The target is immunity protein Imm6 from Clostridium.

Target sequence: MIIKLDGICENGKAAVALIMSEITLNSIEQHNTEYKFCRDAIDMCWEWLEGGNVNKYEICSLIANDNKCLADITSNTEDDKLGNKYGTIMISVSYVAWQAYNKENNYHYPQYLEIIDDEYLVELIKDLIEIDKFITEEI

Starting nanobody, numbered sequentially along the chain: QVQLVESGGGLVQPGGRLRLSCAASGFRFRWYQMQWYRQSPGTERELVAAIRPFSGRTDYGDSVKGRFTISRDNAKTTVYLEMNSLKPEDTATYYCSAKVVAVEYWGRGTQVTVSS

Modelled complex:
Amino acid sequence: MIIKLDGICENGKAAVALIMSEITLNSIEQHNTEYKFCRDAIDMCWEWLEGGNVNKYEICSLIANDNKCLADITSNTEDDKLGNKYGTIMISVSYVAWQAYNKENNYHYPQYLEIIDDEYLVELIKDLIEIDKFITEEI
Amino acid sequence: QVQLVESGGGLVQPGGRLRLSCAASGFRFRWYQMQWYRQSPGTERELVAAIRPFSGRTDYGDSVKGRFTISRDNAKTTVYLEMNSLKPEDTATYYCSAKVVAVEYWGRGTQVTVSS
Repeated sequence: MIIKLDGICENGKAAVALIMSEITLNSIEQHNTEYKFCRDAIDMCWEWLEGGNVNKYEICSLIANDNKCLADITSNTEDDKLGNKYGTIMISVSYVAWQAYNKENNYHYPQYLEIIDDEYLVELIKDLIEIDKFITEEI
Repeated sequence: QVQLVESGGGLVQPGGRLRLSCAASGFRFRWYQMQWYRQSPGTERELVAAIRPFSGRTDYGDSVKGRFTISRDNAKTTVYLEMNSLKPEDTATYYCSAKVVAVEYWGRGTQVTVSS
């Protein structure tokens, strides 16, 4: 499948990434230990996108810091499927952080964001298609 | 559970060739940048080669450019390093690495020794 992002503005691309994270979070049971952290992280990104009082450094701290962060949640989760879901949320939040830097014309990214580009957004969308197939086949 | 297992190292004469392999499991391989690093005793670990996910764009350390080739096979979840025109200064432990955003995994390494 070929997915093209032509004609979508940068805020729209960030919204698409957040929609993918919402779909992914909805597939995680709410009693899972890390659910609330992921919920709060996604909510903070929506607040940034909607023009609220959240800056790019606060978004980056959700991805990587010395305390609790999506990178550690992803790498420390032993169940491969659940770890991949946390990883998808981490990538979505990282795409939003990357867009937050670009919006300010600040291309001096933290090292961990240097890999991020629109190819990741395309792949997040493809993952939605695979999740839908998987859910449908189990019913 | 994540695993990166390197193989293909060994002893080779100057001017020789080797092919390193790194078999990966436990993560979505196609999402990760794959990398080869090397380290000799008493030195810092240095980047040898990297290959991006999706586009497959490659990058090489200056000392190996034109002699080494990194490639990946997403179906086999394996990354390769073709090493040509080997020199004594290429002697090192070679490590496979997988990286996405702030997540990074490392293999245990494989020894390459270039000596007469």

Every structure and every change in binding described here is computed rather than measured, so treat them as predictions, not experimental findings.

The first variant places tyrosine in place of Trp31, in the first CDR loop (CDR1). Trp31 packs on the target's Ile91, Tyr120, Glu123, Leu124 and Asp127, and its backbone hydrogen-bonds to Tyr120. Predicted binding is improved, and Tyr31 joins the working design. It keeps all of those contacts and adds side-chain hydrogen bonds to Asp127 and to the backbone of Glu123. The likely reason is that tyrosine stays aromatic while bringing a hydroxyl to a polar, acidic edge of the target.

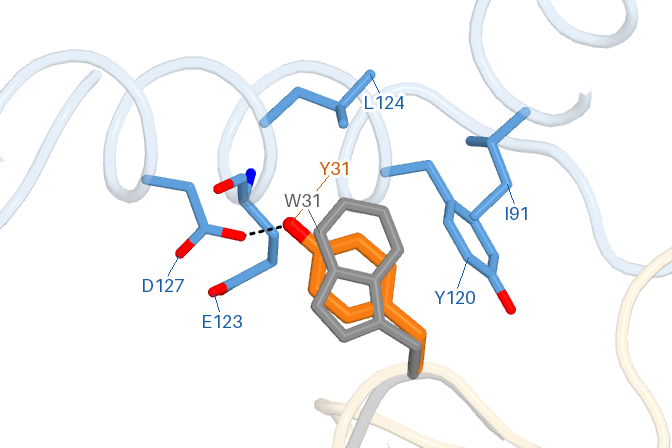
Tyrosine (orange) in place of Trp31 (gray), with the target's Ile91, Tyr120, Glu123, Leu124 and Asp127 in blue. In every panel, a dashed line is a polar contact in that particular model; the description keeps to bonds found in a majority of the models.

Next comes arginine in place of Val100, in the third CDR loop (CDR3). Val100 is a small nonpolar residue resting against the target's Ile91 and Tyr120. Predicted binding is sharply reduced, and the working design keeps its valine. The model settles on no reliable placement for the variant, so there are no new contacts to interpret. A long, charged side chain probably fits poorly where a short, greasy one sat.

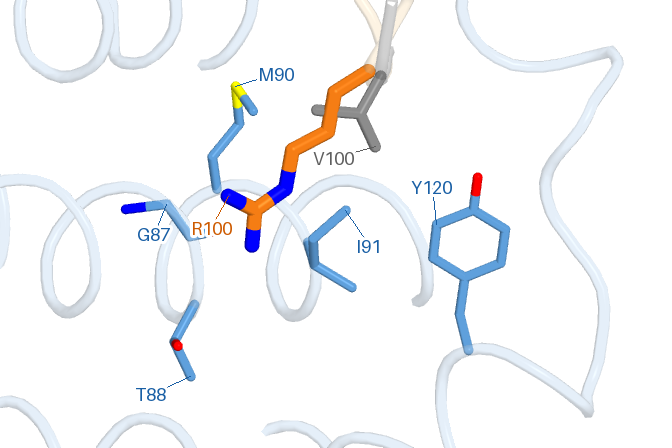
Arginine in place of Val100, near the target's Gly87, Thr88, Met90, Ile91 and Tyr120.

Three substitutions now arrive together: lysine in place of Arg28, lysine in place of Arg30, and isoleucine in place of Val101. In CDR1, Arg28 hydrogen-bonds to the target's Thr88 and pairs with Asp127, while Arg30 forms salt bridges with Glu123 and Asp127. In CDR3, Val101 packs on Met90, Ser94, Tyr112 and Ile116. The variant ranks lower and is set aside. Yet both lysines keep their salt bridges, and Ile101 touches the same four residues as valine did. The contacts do not explain the drop, and the trial cannot say which substitution causes it.

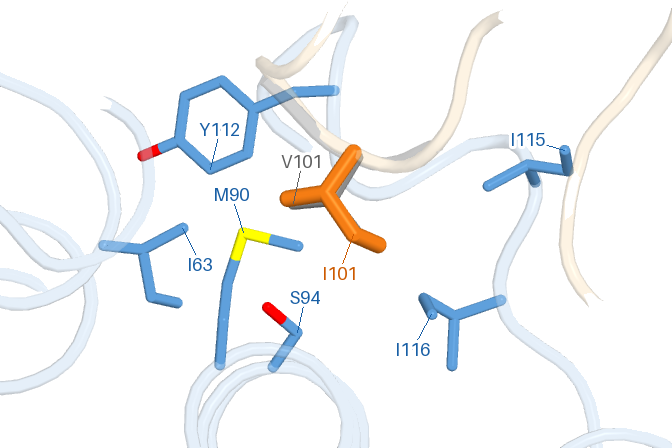
Isoleucine in place of Val101, beside the target's Ile63, Met90, Ser94, Tyr112, Ile115 and Ile116.

The next variant combines arginine in place of Tyr31, leucine in place of Gln33, and asparagine in place of Ser55. Tyr31 has the contacts gained in the first trial; Gln33 (CDR1) and Ser55 (second CDR loop, CDR2) only graze the target's Ile115 and Glu119 respectively. Predicted binding is essentially unchanged, so the working design stays as it is. Arg31 forms a salt bridge with Asp127, hydrogen-bonds to Thr88 and still packs on Ile91, but gives up Glu123 and Leu124. Meanwhile the binder's Arg30 loses its own salt bridge with Asp127. One charge pair may simply be replacing another.

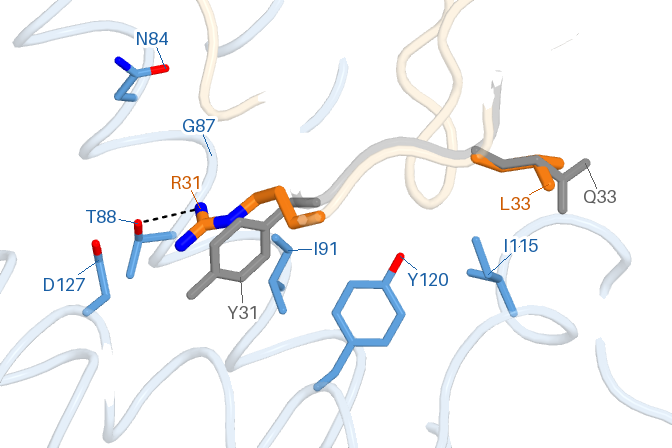
Arginine in place of Tyr31 and leucine in place of Gln33, near the target's Asn84, Gly87, Thr88, Ile91, Ile115, Tyr120 and Asp127.

Arginine in place of Tyr31 returns in new company: threonine in place of Phe27 and isoleucine in place of Phe54. Phe27 (CDR1) lies at the margin, near the target's Asn84, whereas Phe54 (CDR2) packs on Glu119, Tyr120 and Glu123. This variant ranks lower and is not kept. Thr27 gains a hydrogen bond to Asn84, Arg31 again pairs with Asp127, and Ile54 covers the same residues as phenylalanine. Elsewhere, though, Gln1 loses its backbone hydrogen bond to Asp80, Val100 its packing on Tyr120, and Val101 its packing on Ile116. These distant losses may outweigh the local gains, but no single substitution can be blamed.

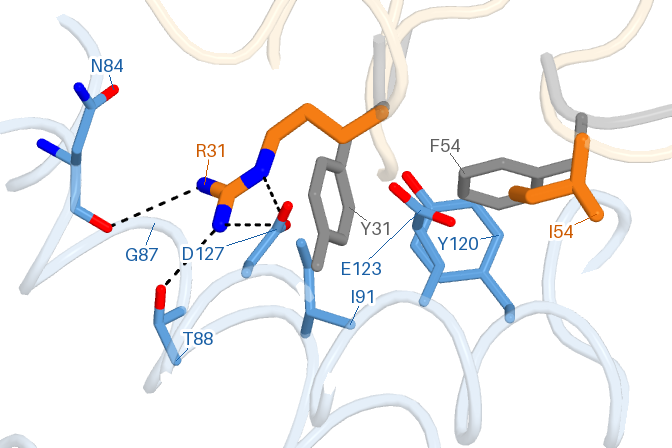
Arginine in place of Tyr31 and isoleucine in place of Phe54, near the target's Asn84, Gly87, Thr88, Ile91, Tyr120, Glu123 and Asp127.

Another trio follows: asparagine in place of Arg28, valine in place of Tyr31, and lysine in place of Ser55. The first two replace residues that both bond to the target's Asp127; the third puts a positive charge near Glu119. Predicted binding is reduced, and all three are dropped. Lys55 does form a salt bridge with Glu119, and Asn28 hydrogen-bonds to Asp127, but Val31 retains only its backbone hydrogen bond to Tyr120. The binder's Arg52 also loses its salt bridge with Asp117. Valine, small and nonpolar, probably cannot replace tyrosine's polar contacts, though the trio is not separated.

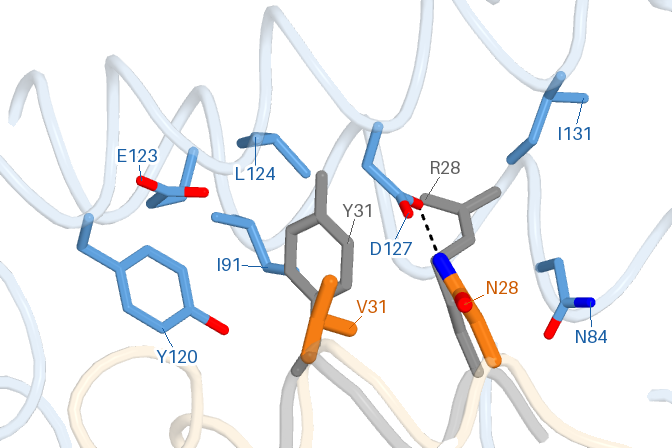
Valine in place of Tyr31 and asparagine in place of Arg28, near the target's Asn84, Ile91, Tyr120, Glu123, Leu124, Asp127 and Ile131.

Isoleucine in place of Phe54 is now tried alone, against the same trio of Glu119, Tyr120 and Glu123 on the target. Predicted binding holds level, and phenylalanine remains in the working design. Ile54 packs on all three residues; the only listed loss is Tyr31's packing on Asp127. Nonpolar bulk seems to matter more here than an aromatic ring.

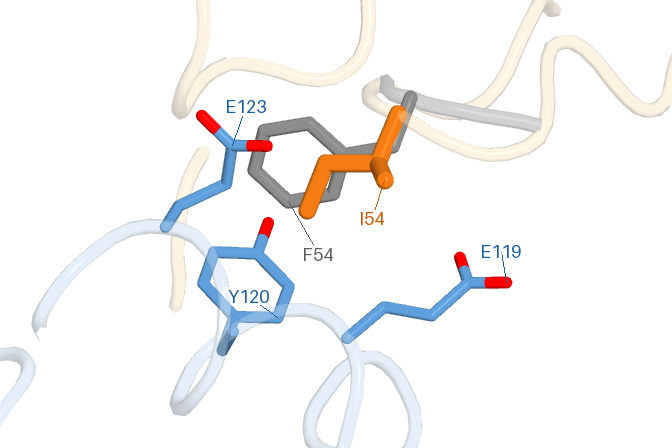
Isoleucine in place of Phe54, with the target's Glu119, Tyr120 and Glu123.

The same position then receives tyrosine in place of Phe54, which keeps the ring and adds a hydroxyl. This variant ranks lower, and Phe54 stays. Tyr54 still packs on the target's Glu119 and Glu123 but not on Tyr120. Arg52 gains a salt bridge with Glu119 and Ser55 a hydrogen bond to it, while Tyr31 loses its packing on Tyr120 and its hydrogen bond to the backbone of Glu123. The added polarity may suit this packing spot less well than a purely nonpolar side chain.

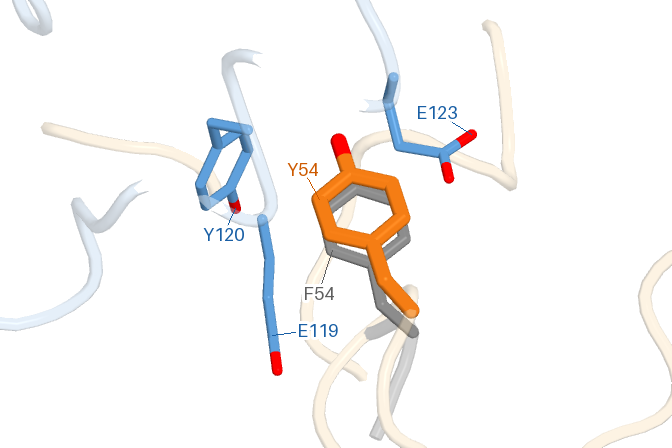
Tyrosine in place of Phe54, with the target's Glu119, Tyr120 and Glu123.

Three substitutions come next: tyrosine in place of Arg30, phenylalanine in place of Tyr31, and leucine in place of Phe54. They replace, in turn, a partner of the target's Glu123 and Asp127, a ring whose hydroxyl bonds in the same area, and the packing residue just discussed. Predicted binding falls steeply, and none is carried forward. The modelled complex is too uncertain to give contacts. Losing Arg30's positive charge beside two acids is a plausible contributor, but the trial does not isolate it.

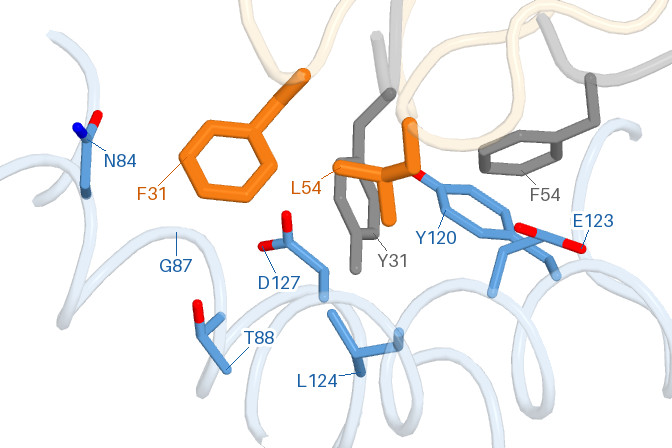
Phenylalanine in place of Tyr31 and leucine in place of Phe54, near the target's Asn84, Gly87, Thr88, Tyr120, Glu123, Leu124 and Asp127.

The following variant carries threonine in place of Gly26, serine in place of Phe27, and glutamate in place of Phe54. Gly26 and Phe27, at the start of CDR1, make only marginal contact with the target's Asp80 and Asn84; Phe54 is the packing residue of CDR2. Predicted binding is much reduced, and the working design is untouched. Glu54 still packs on Glu119 and gains a backbone hydrogen bond to it, but now sits close to Glu123, another negative charge. That repulsion is a likely cost, although the other two substitutions may also contribute.

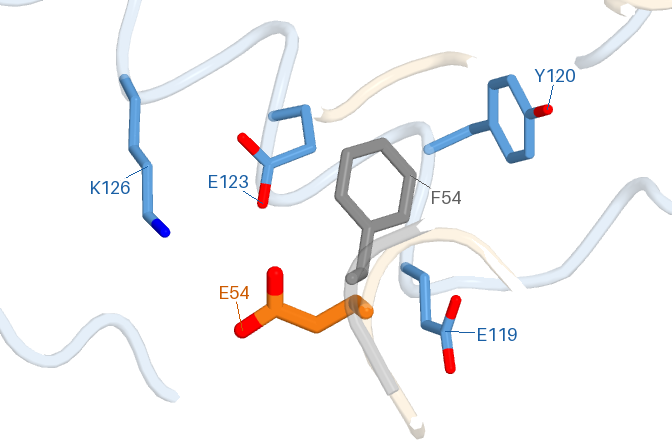
Glutamate in place of Phe54, near the target's Glu119, Tyr120, Glu123 and Lys126.

A much smaller change is alanine in place of Gly26, which adds a single methyl group at a residue lightly touching the target's Asp80. The variant ranks lower, and glycine is retained. Ala26 has no lasting contact with the target. Phe27 now packs on Asn84 and Phe134, but Tyr31 loses packing on Asp127, Val100 on Tyr120, and Val101 on Ile116. The binder's fit has shifted slightly, perhaps for the worse, but the contacts do not show why one methyl group would do this.

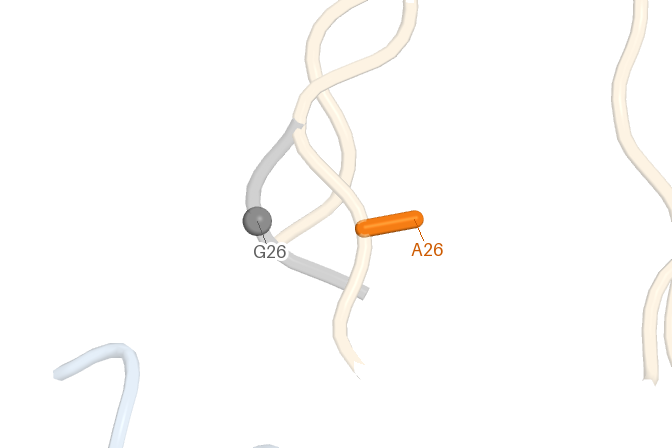
Alanine in place of Gly26, with the old binder laid onto the new pose and no target residue close enough to be drawn.

Now isoleucine replaces Phe27, threonine replaces Arg28, and histidine replaces Val101. Phe27 is peripheral, Arg28 bonds to the target's Thr88 and Asp127, and Val101 packs among Met90, Ser94, Tyr112 and Ile116. Predicted binding drops sharply, and all three are discarded. His101 actually touches more of the target than valine did, adding Ile91 and Tyr120 and hydrogen bonds to Tyr112's backbone and to Tyr120. Thr28 keeps neither of arginine's bonds. A polar ring may be a poor match for this largely nonpolar site, though the effects are not separated.

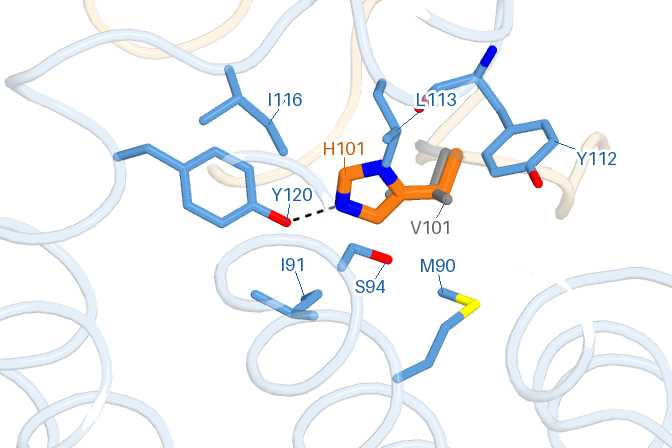
Histidine in place of Val101, near the target's Met90, Ile91, Ser94, Tyr112, Leu113, Ile116 and Tyr120.

Position 26 is revisited with arginine in place of Gly26, a long positive side chain facing the target's Asp80. Predicted binding is about the same, so glycine stays. Arg26 forms a salt bridge with Asp80 and hydrogen-bonds to the backbone of Glu78, while Gln1 loses its backbone hydrogen bond to Asp80. Gain and loss may roughly cancel. Since this large residue is tolerated, size alone cannot account for alanine's result.

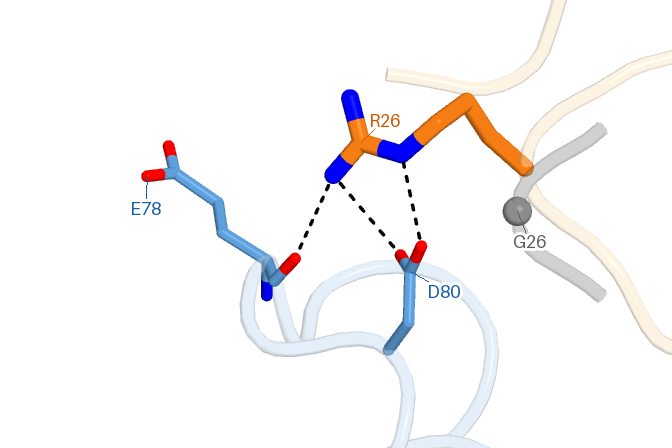
Arginine in place of Gly26, with the target's Glu78 and Asp80.

The next variant joins isoleucine in place of Arg28, arginine in place of Tyr31, and leucine in place of Gln33. Arg28 contributes a hydrogen bond to the target's Thr88 and a salt bridge with Asp127, Tyr31 packs and hydrogen-bonds around Glu123 and Asp127, and Gln33 grazes Ile115. Predicted binding is improved, and all three enter the working design. Arg31 pairs with both Glu123 and Asp127 and hydrogen-bonds to Thr88, Ile28 packs on Asn84, and Leu33 touches no more than glutamine did. Arg31 seems to take over the charged role that position 28 gives up, but the gain belongs to the set.

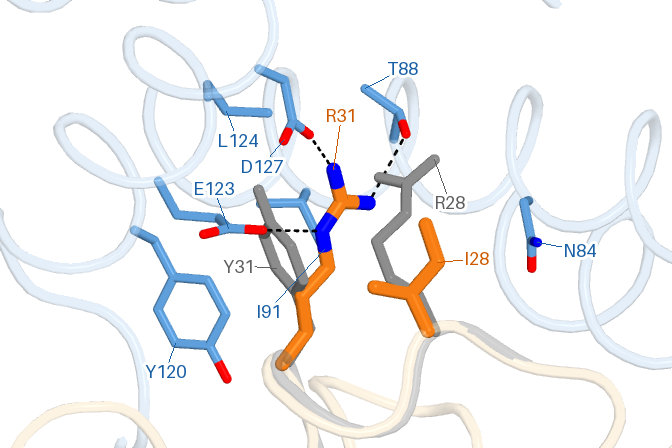
Arginine in place of Tyr31 and isoleucine in place of Arg28, near the target's Asn84, Thr88, Ile91, Tyr120, Glu123, Leu124 and Asp127.

Isoleucine in place of Val101 is now tested by itself, in the CDR3 site lined by the target's Met90, Ser94, Tyr112 and Ile116. The variant ranks lower, and valine stays. Ile101 packs on the same four residues, while Phe54, in another loop, loses its packing on Glu119. The site may have little room for even a slightly larger side chain.

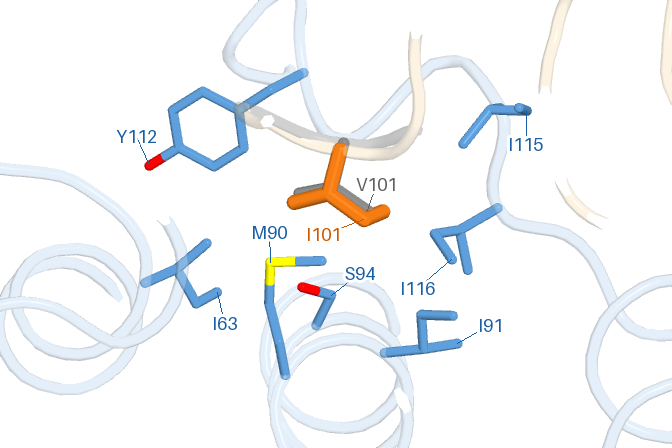
Isoleucine in place of Val101, near the target's Ile63, Met90, Ile91, Ser94, Tyr112, Ile115 and Ile116.

Attention returns to CDR1 with threonine in place of Arg31, the residue that pairs with the target's Glu123 and Asp127. Predicted binding is greatly reduced, and arginine is kept. Only the backbone hydrogen bond to Tyr120 survives at this position. Threonine is short and uncharged, so it probably cannot replace arginine's pairing with the acids.

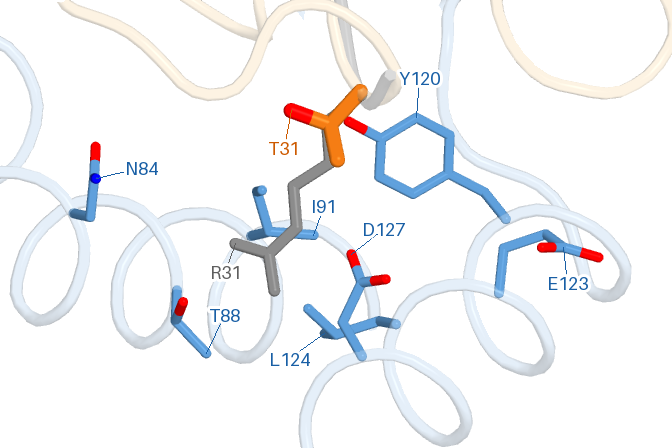
Threonine in place of Arg31, near the target's Asn84, Thr88, Ile91, Tyr120, Glu123, Leu124 and Asp127.

Asparagine in place of Arg31 offers a more polar side chain against the same acidic surroundings. This variant also ranks far lower, and Arg31 remains. Again, just the backbone hydrogen bond to Tyr120 is left. Polarity without length or positive charge appears insufficient.

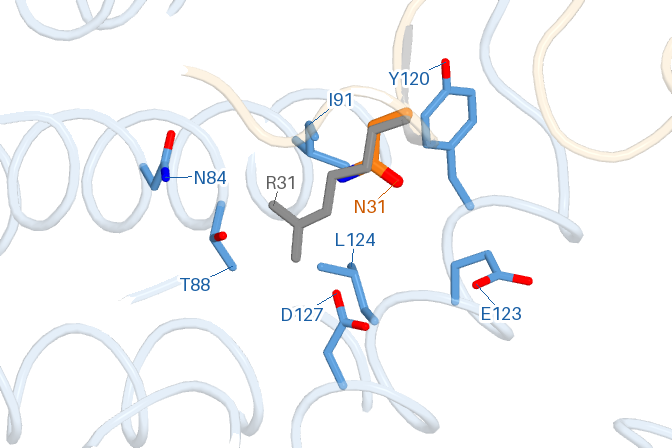
Asparagine in place of Arg31, near the target's Asn84, Thr88, Ile91, Tyr120, Glu123, Leu124 and Asp127.

Finally, glycine goes in place of Lys99, a CDR3 residue that merely brushes the target's Ile115. Predicted binding is improved, and Gly99 is carried forward. It has no more contact than lysine had. Elsewhere, Arg30 exchanges its salt bridge with Glu123 for one with Glu138, and Arg31 now packs on Phe134. These shifts accompany the gain but do not clearly explain it.

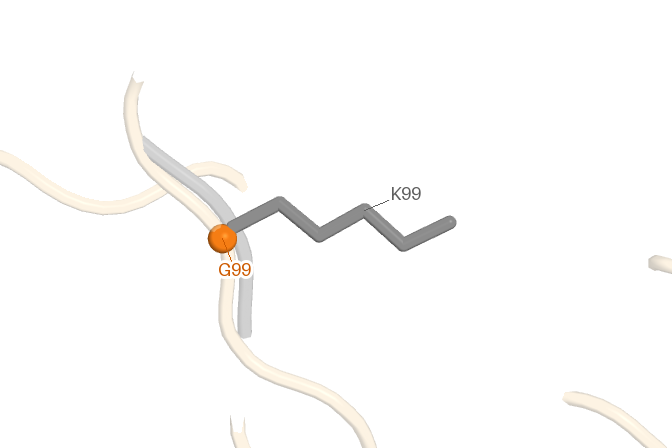
Glycine in place of Lys99, with no target residue close enough to be drawn.

This last variant is the best design overall, with predicted binding far better than the start's. It carries Ile28, Arg31, Leu33 and Gly99.

Final design: QVQLVESGGGLVQPGGRLRLSCAASGFIFRRYLMQWYRQSPGTERELVAAIRPFSGRTDYGDSVKGRFTISRDNAKTTVYLEMNSLKPEDTATYYCSAGVVAVEYWGRGTQVTVSS

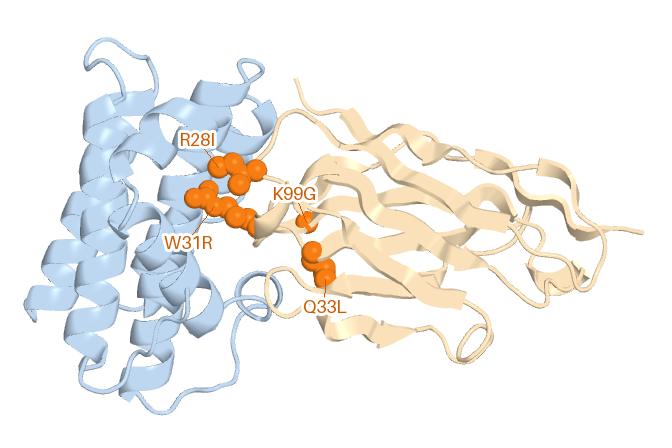
The whole final complex, with the target in pale blue, the binder in pale orange, and the side chains that differ from the start as orange spheres.

What does this target want from a binder? The predictions favor positive charge facing its acidic patch. In the final model, Arg30 pairs with Asp127 and Glu138, Arg31 with Asp127, and Arg52 with Asp117 and Glu119. The case is clearest at position 31, where threonine and asparagine each cost a great deal on their own, although arginine's arrival helped only in one of three combinations. At position 30, lysine and tyrosine appeared only in losing sets, and Arg52 was never varied.

Beside the charges, the target wants compact nonpolar packing. Position 54 favors phenylalanine or isoleucine, while tyrosine lowers predicted binding and glutamate appeared in a much weaker set. Val100 and Val101 meet a nonpolar surface: avoid arginine at 100, and at 101 avoid even isoleucine, with histidine suspect too. Pro53 and Val103 also pack there, but were not tested.

Around these, the advice is softer. Isoleucine at 28 is favored only alongside Arg31 and Leu33. At 26, glycine or arginine is preferable to alanine, and at 99 glycine is preferable to lysine, for reasons the contacts leave open. Extra contacts alone are a poor guide: His101 gained several in a variant that ranked far lower.